# Fitting a nanobody to a helical site on a MADF domain

The site on this MADF domain-containing protein from Cellia mixes greasy side chains with acidic and basic ones. A binder has to cover the nonpolar surface without burying charges that are left with no partner.

Target: MNDEETLVFIDQIFRRKSLWDRRDDNYKNNTIKGDLWNEIAEVVEHPASLLKDKWSSLQSTYRKYRSNYKRSFVTGSGAEEIAYPTWFAYSAMRFLDSTTESGATQNTYYKDFNYPKLQKL

Starting nanobody: QVQLVESGGGLVQAGGSLRLSCAASRRTFIPLGMAWFRQAPGKEREFVAKIEWISGTTTYGDSVKGRFTISRDKGKNTVYLQMDSLKPEDTAVYYCAATEVLSFGVGAEEFDYWGQGTQVTVSS

Predicted starting complex, target first:
């Protein structure tokens, strides 16, 4: 899958909360999730088994980039070149951040990061 | 570093039309959503329209639904706002906004990148 196809695939998962949001009523329903994977497979024209492997790989890659990026905030980086991840899918994967906070007080995690404003003067 | 540049604003008679454009300054910028907001003097910034970049799905504010059309040209990283049947109450500074995050929201806080704005004035 090229980068554009990969972004389409990520968008298709985003639209199906049962595949990624552990708070969704059907998150643990393997029959429903299997149906959702078959729907995505039809849209992107790839086998569901390949897509599940791709999704696992994308999540692993996302966690690595996110961990590296978060480490730059913890070290107090004041560098002019605060390094937003260069991975093409990073921004598209950020919706997963809203599901990572057990006991979180609000569902705004992917907007709660004090990300540097990318339009700095 | 991304800058959004609006163009196409101006003075127009009520009932007339204008077409706004907004282009991103870098070709490597891949928005996942682009939107138009507007702000009249003394009022809060108001959502006008959003387009989801990948799907092409559009959302409109109630005050402009049926009169305004948002569209995109992915090859130019450009979003357009076609404004028809303009009314004096459409007079405002129109801002282009973009996000790199998938989101269902239309609030201004959902967008990380903003243009400088372009003035639209509709005379009666």
């Amino acid at each position: 899958m090229n980068d554009e196809e990969t972004l389409v695939f990520i968008d298709q998962i985003f639209r199906r909360k049962s595949l990624w949001d552990r708070r969704d009523d059907n998150y643990k329903n393997n029959t429903i999730k299997g149906d959702l994977w078959n729907e995505i497979a039809e849209v992107v024209e790839h086998p569901a088994s390949l897509l599940k492997d791709k999704w696992s790989s994308l999540q692993s890659t996302y966690r690595k980039y996110r961990s590296n990026y978060k480490r730059s905030f913890v070290t107090g980086s004041g560098a002019e070149e605060i390094a937003y991840p260069t991975w093409f899918a990073y921004s598209a994967m950020r919706f997963l951040d809203s599901t990572t906070e057990s006991g979180a007080t609000q569902n705004t995690y992917y907007k709660d990061f004090n990300y540097p404003k990318l339009q700095k003067l | 570093q991304v800058q959004l540049v609006e163009s196409g604003g101006g003075l127009v008679q009520a009932g007339g039309s204008l077409r706004l454009s907004c282009a991103a300054s870098r070709r490597t910028f891949i928005p996942l959503g682009m939107a138009w907001f507007r702000q009249a003097p003394g009022k809060e910034r108001e959502f006008v329209a959003k387009i989801e970049w990948i799907s092409g799905t559009t959302t409109y504010g109630d005050s402009v639904k049926g009169r305004f059309t948002i569209s995109r040209d992915k090859g130019k990283n450009t979003v357009y706002l076609q404004m028809d049947s303009l009314k004096p109450e459409d007079t405002a500074v129109y801002y282009c906004a973009a996000t790199e995050v998938l989101s269902f929201g239309v609030g201004a806080e959902e967008f990380d990148y903003w243009g400088q704005g372009t003035q639209v004035t509709v005379s009666s």

The structures here, and every conclusion about binding, come from computation and not from measurement. Numbering is sequential along each chain, without an antibody scheme. Mutations are always in the nanobody, and each variant was compared with the parent sequence, the best design up to that point.

## 1. Ser55→Trp/Thr57→Asp/Ser103→Asn

In CDR2, Ser55 hydrogen-bonded to target Arg15, which Thr57 only grazed. Ser103 in CDR3 brushed target Phe14. The variant was a poorer predicted binder and could not be placed reliably. Tryptophan may have been too bulky to replace a small hydrogen-bonding group.

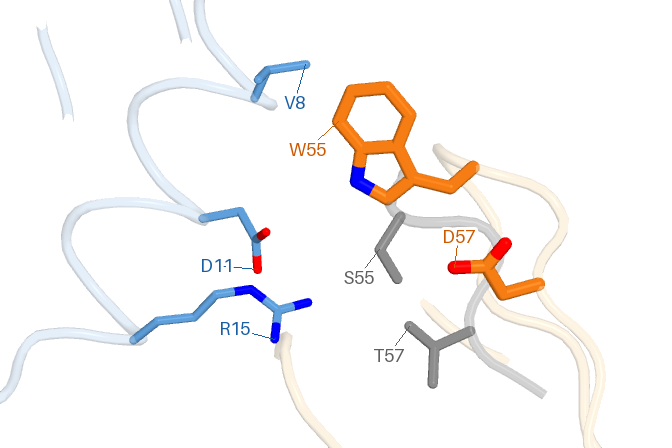
Ser55→Trp/Thr57→Asp near target Asp11 and Arg15, with old side chains gray, new ones orange and target residues blue. These views use one predicted model apiece and draw its polar contacts as dashes; the text counts only contacts that most of the models share.

## 2. Glu100→Ile/Glu109→Gln

Both mutations removed an acid from CDR3, where Glu100 rested against target Ser91 and Glu109 had no steady partner. The pair was predicted to impair binding, and the binding mode became uncertain. Losing negative charge near target Arg94 was one possible cause.

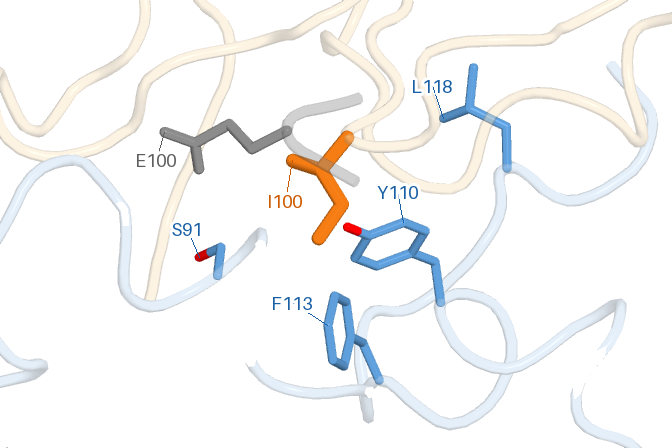
Glu100→Ile with target Ser91, Tyr110 and Phe113.

## 3. Pro31→Leu/Val101→Leu/Val106→Asp

Val101 in CDR3 lay against target Arg94, while Pro31 in CDR1 and Val106 in CDR3 made no lasting contact. This variant scored far above the start and became the parent sequence.

Leu101 still lay against Arg94, and Leu31 and Asp106 had no steady partners, but the nanobody shifted. Its Glu100 gained a salt bridge to target Arg94 and contact with target Tyr84. Its Leu32 reached target Ser91, while its Phe104 left target Phe14. The longer leucine may have suited the aliphatic stem of arginine, or removing proline may have freed CDR1. No mutation could be credited alone.

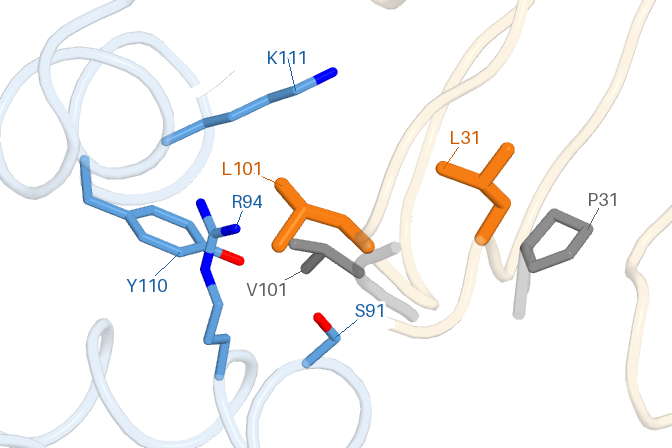
Val101→Leu and Pro31→Leu with target Ser91 and Arg94.

## 4. Ile54→Val/Ser55→Tyr

Ile54 in CDR2 covered target Leu7, Val8 and Asp11, and Ser55 hydrogen-bonded to target Arg15. The variant was expected to be a much weaker binder, with no dependable placement. Valine offered less nonpolar surface, and tyrosine may have crowded the serine's space.

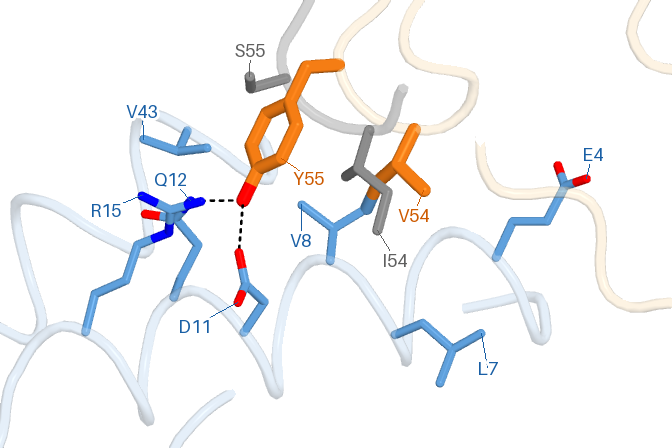
Ile54→Val/Ser55→Tyr with target Leu7, Val8, Asp11 and Arg15.

## 5. Ser55→Glu/Phe111→Trp

Ser55 again gave up its bond to target Arg15, while Phe111 in CDR3 had no regular target contact. By the score the result was far inferior, and its orientation was unresolved. Glutamate could in principle pair with arginine, but its length or the nearby acidic target Asp11 may have worked against it.

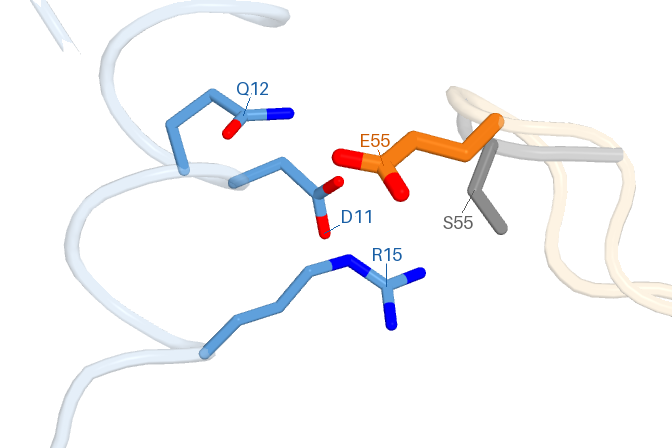
Ser55→Glu near target Asp11 and Arg15, with the variant laid onto the earlier design's pose.

## 6. Leu102→Tyr/Ser103→Pro/Glu109→Asn

In CDR3, Leu102 nestled against target Phe14, Ala92 and Phe95, Ser103 leaned on Phe14, and Glu109 had no stable partner. These mutations were predicted to impair binding severely, and no convincing complex emerged. Tyrosine may have pushed a hydroxyl into a greasy patch, and proline may have distorted the loop.

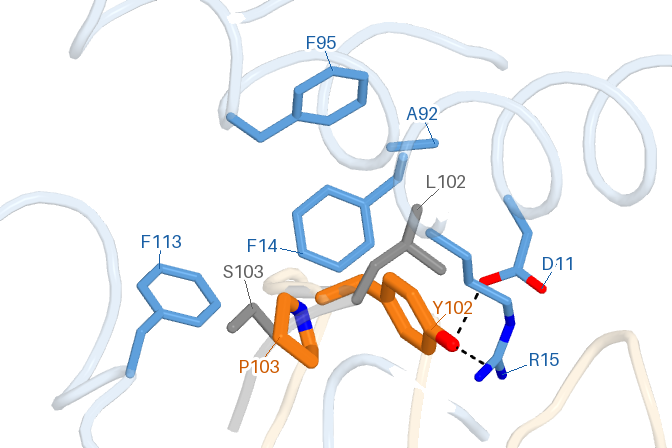
Leu102→Tyr/Ser103→Pro with target Phe14, Ala92 and Phe95.

## 7. Leu31→Pro/Leu101→Thr/Glu110→Asp

Of these three residues, only Leu101 consistently touched the target, at Arg94. The variant scored far below the parent sequence and docked unreliably. Short, polar threonine probably covered the arginine's stem less well, though the restored CDR1 proline could also have mattered.

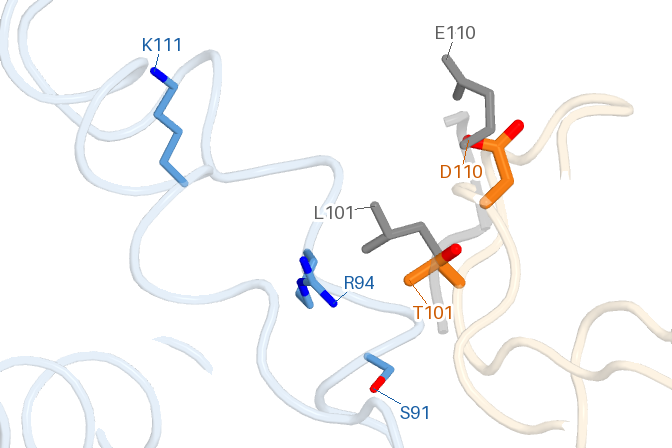
Leu101→Thr/Glu110→Asp with target Ser91, Arg94 and Lys111.

## 8. Thr99→Arg/Glu100→Asn/Gly105→Phe

Glu100 formed a salt bridge with target Arg94 and both hydrogen-bonded to and lay against target Tyr84. Its CDR3 neighbors Thr99 and Gly105 had no persistent contacts. This was a much poorer predicted binder, with no clear binding mode. Neutral asparagine could not keep the salt bridge, and the added arginine may have been repelled by target Arg94.

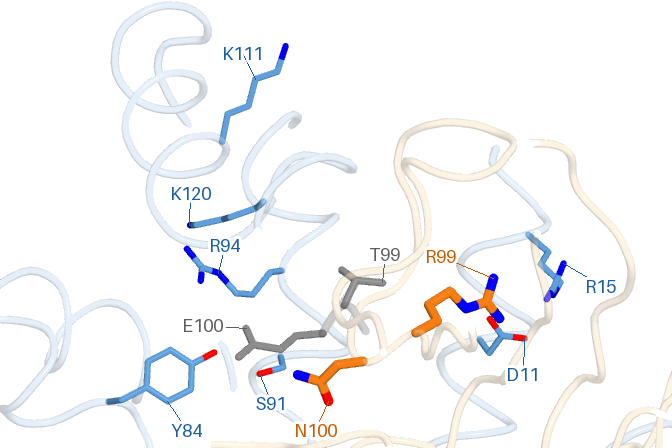
Glu100→Asn and Thr99→Arg with target Tyr84, Ser91 and Arg94.

## 9. Leu31→Pro/Leu101→Thr/Asp106→Val

Leu101 sat on target Arg94, while Leu31 and Asp106 made no steady contact. The variant was far inferior by the score, and its position was uncertain. It shared Pro31 and Thr101 with variant 7, which suggested that one or both were unfavorable without separating them.

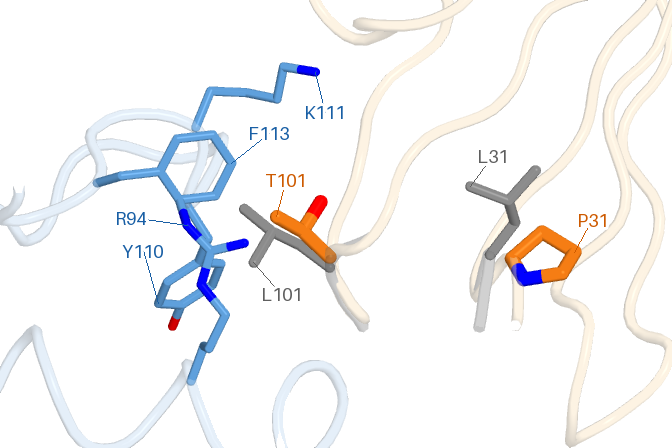
Leu101→Thr and Leu31→Pro with target Arg94, Tyr110 and Lys111.

## 10. Glu100→Thr/Leu102→Arg/Tyr113→His

Glu100 engaged target Tyr84 and Arg94, Leu102 covered target Phe14, Ala92 and Phe95, and Tyr113 had no regular partner. A much weaker binder was expected from this combination, which yielded no trustworthy complex. Losing an ion pair and putting a charge on nonpolar surface were both plausible costs.

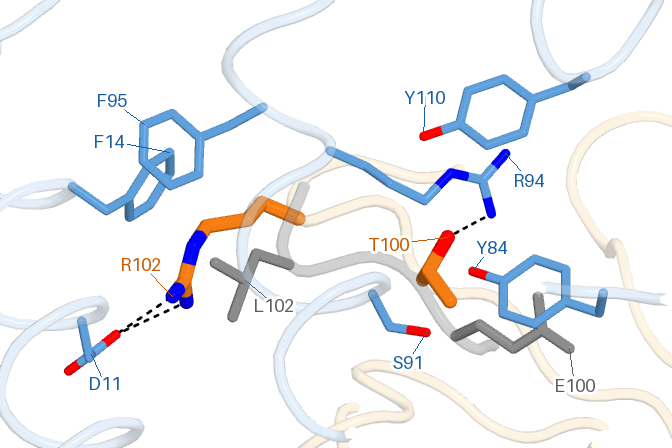
Leu102→Arg and Glu100→Thr with target Phe14, Tyr84, Arg94 and Phe95.

## 11. Leu32→Phe/Tyr113→Leu

Leu32 in CDR1 fitted against target Ser91 and Ala92, while Tyr113 lacked a steady contact. The variant scored far below the parent sequence and could not be positioned with confidence. A rigid ring may not have fitted against those small residues, although losing Tyr113 could have unsettled CDR3.

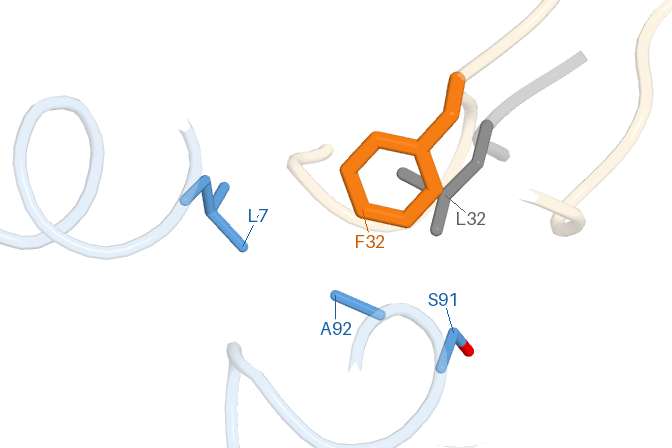
Leu32→Phe with target Leu7, Ser91 and Ala92.

## 12. Ile54→Phe/Asp112→Thr

Ile54 covered target Leu7, Val8 and Asp11, and Asp112 in CDR3 only skimmed target Lys117. The pair was predicted to improve binding, and this variant became the parent sequence.

Phe54 kept the same three partners, and Thr112 had no steady one. The nanobody shifted again, bringing its Phe29 onto target Asp3 and Glu4 and its Leu101 onto target Ser91. Lost were the contacts of nanobody Leu32 with target Ser91 and nanobody Glu100 with target Tyr84, plus a salt bridge from framework Lys74 to target Glu4. The broad ring may have covered the helix better, but its effect was not isolated from that of Thr112.

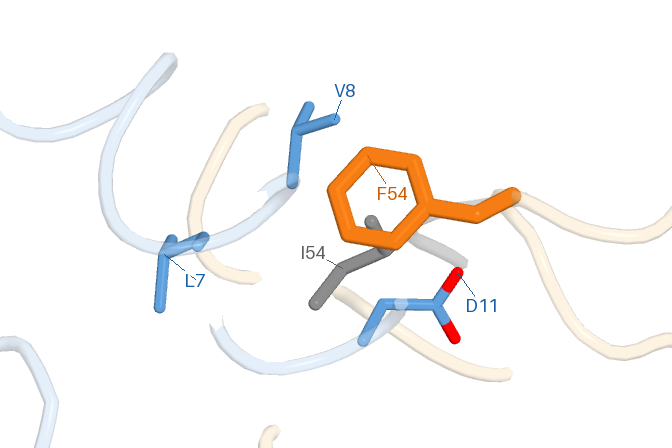
Ile54→Phe with target Leu7, Val8 and Asp11.

## 13. Phe29→Leu/Ser55→Ile

Phe29 in CDR1 lay across target Asp3, Glu4 and Leu7, while Ser55 now only grazed target Arg15. This was a far poorer predicted binder, with no settled placement. Leucine may have covered less of the helix, and isoleucine may have crowded CDR2.

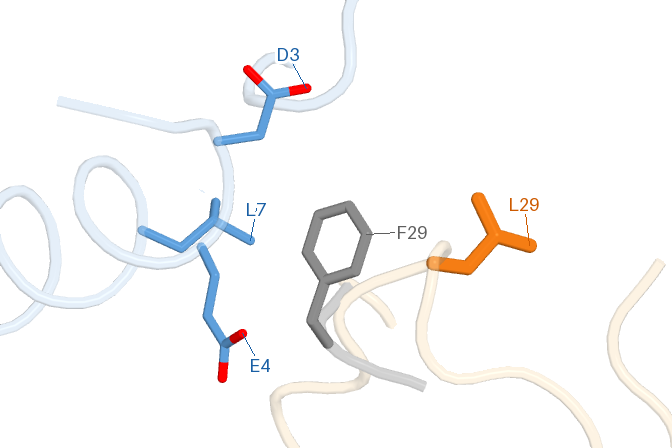
Phe29→Leu near target Asp3, Glu4 and Leu7, with the variant laid onto the earlier design's pose.

## 14. Ile30→Val/Ser55→Thr/Thr112→Val

Ile30 in CDR1 lightly touched target Leu7 and Phe88, Ser55 brushed target Arg15, and Thr112 had no stable partner. The variant scored far below the parent sequence, and its binding mode was unclear. Such slight contacts did not explain so large a loss.

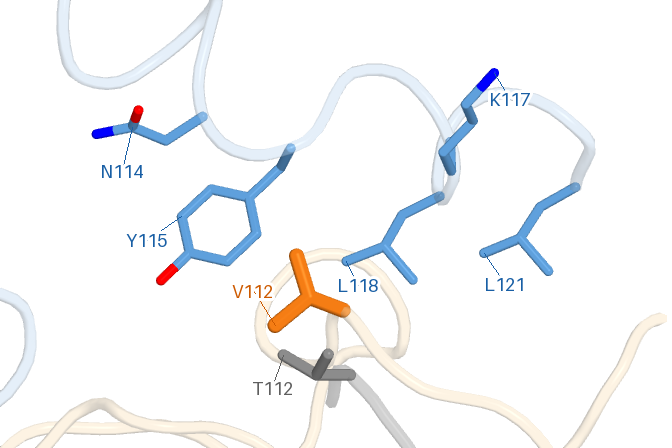
Thr112→Val with target Asn114, Tyr115, Lys117 and Leu118.

## 15. Phe54→Tyr/Leu102→His/Ser103→Ile

Phe54 covered target Leu7, Val8 and Asp11. Leu102 touched target Ile10, Asp11, Phe14, Ala92 and Phe95, and Ser103 also met Phe14. The variant was expected to be a much weaker binder and had no reliable orientation. Tyrosine and histidine both brought polar groups to largely nonpolar contacts, which probably made burial costlier.

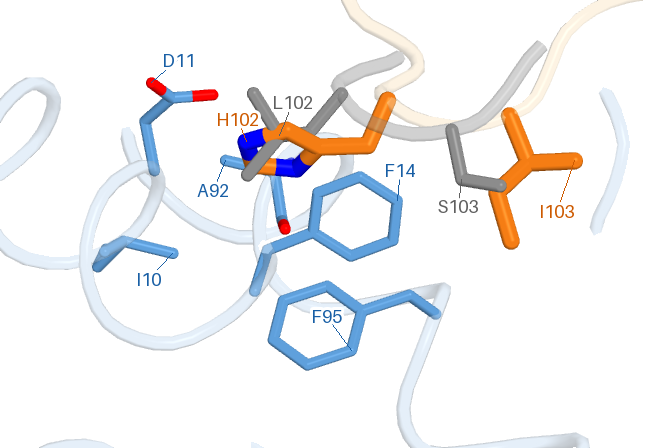
Leu102→His/Ser103→Ile with target Ile10, Phe14, Ala92 and Phe95.

## 16. Phe29→Gln/Ser103→Leu/Thr112→Ile

Phe29 lay on target Asp3, Glu4 and Leu7, Ser103 met target Phe14, and Thr112 had no lasting contact. The variant was inferior by the score.

In a shifted complex, Leu103 touched target Phe14 and Phe95, Ile112 reached target Tyr109 and Tyr110, and framework Arg45 met target Leu118. Gln29, however, had no steady partner. The added contacts apparently did not make up for losing the ring on the helix.

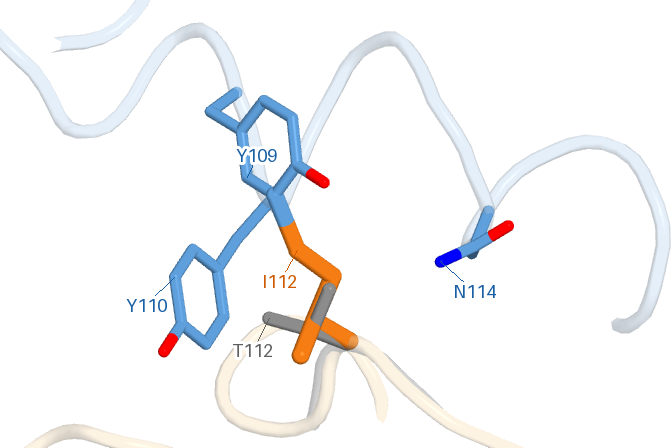
Thr112→Ile near target Tyr109 and Tyr110, with the old binder laid onto the new pose.

## What this target wants from a binder

The best design was variant 12, carrying Pro31→Leu/Ile54→Phe/Val101→Leu/Val106→Asp/Asp112→Thr. It scored far above the start, with a moderately confident predicted interface.

Final nanobody: QVQLVESGGGLVQAGGSLRLSCAASRRTFILLGMAWFRQAPGKEREFVAKIEWFSGTTTYGDSVKGRFTISRDKGKNTVYLQMDSLKPEDTAVYYCAATELLSFGDGAEEFTYWGQGTQVTVSS

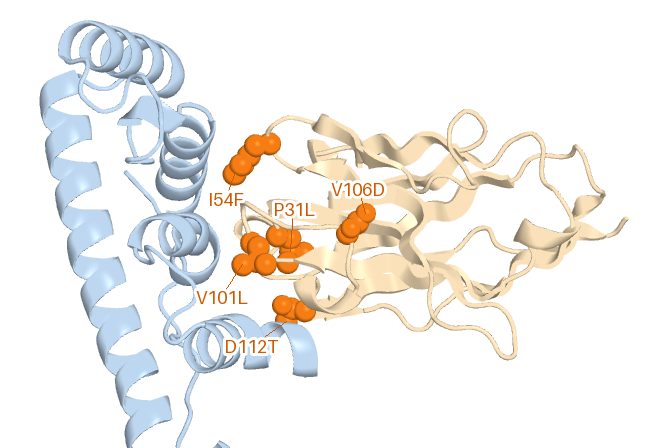
The final complex, with the target pale blue, the nanobody pale orange and side chains that differ from the start as orange spheres.

The predictions favored nonpolar coverage of the target's helices. Phenylalanines at nanobody positions 29 and 54 covered the stretch from target Asp3 to Asp11. Leu102 occupied the patch around target Ile10, Phe14, Ala92 and Phe95, with Ser103 beside it on Phe14. Leu101 lay on target Ser91 and Arg94, and Leu32 on target Ala92.

They also favored keeping the nanobody's small Ser55 and acidic Glu100, although neither was among the final design's main contacts. Poorer predicted binders carried polar or charged residues at nanobody positions 101 and 102, smaller side chains at 29, a ring at 32, or anything larger than serine at 55. Because every variant combined mutations, these preferences remain inferences.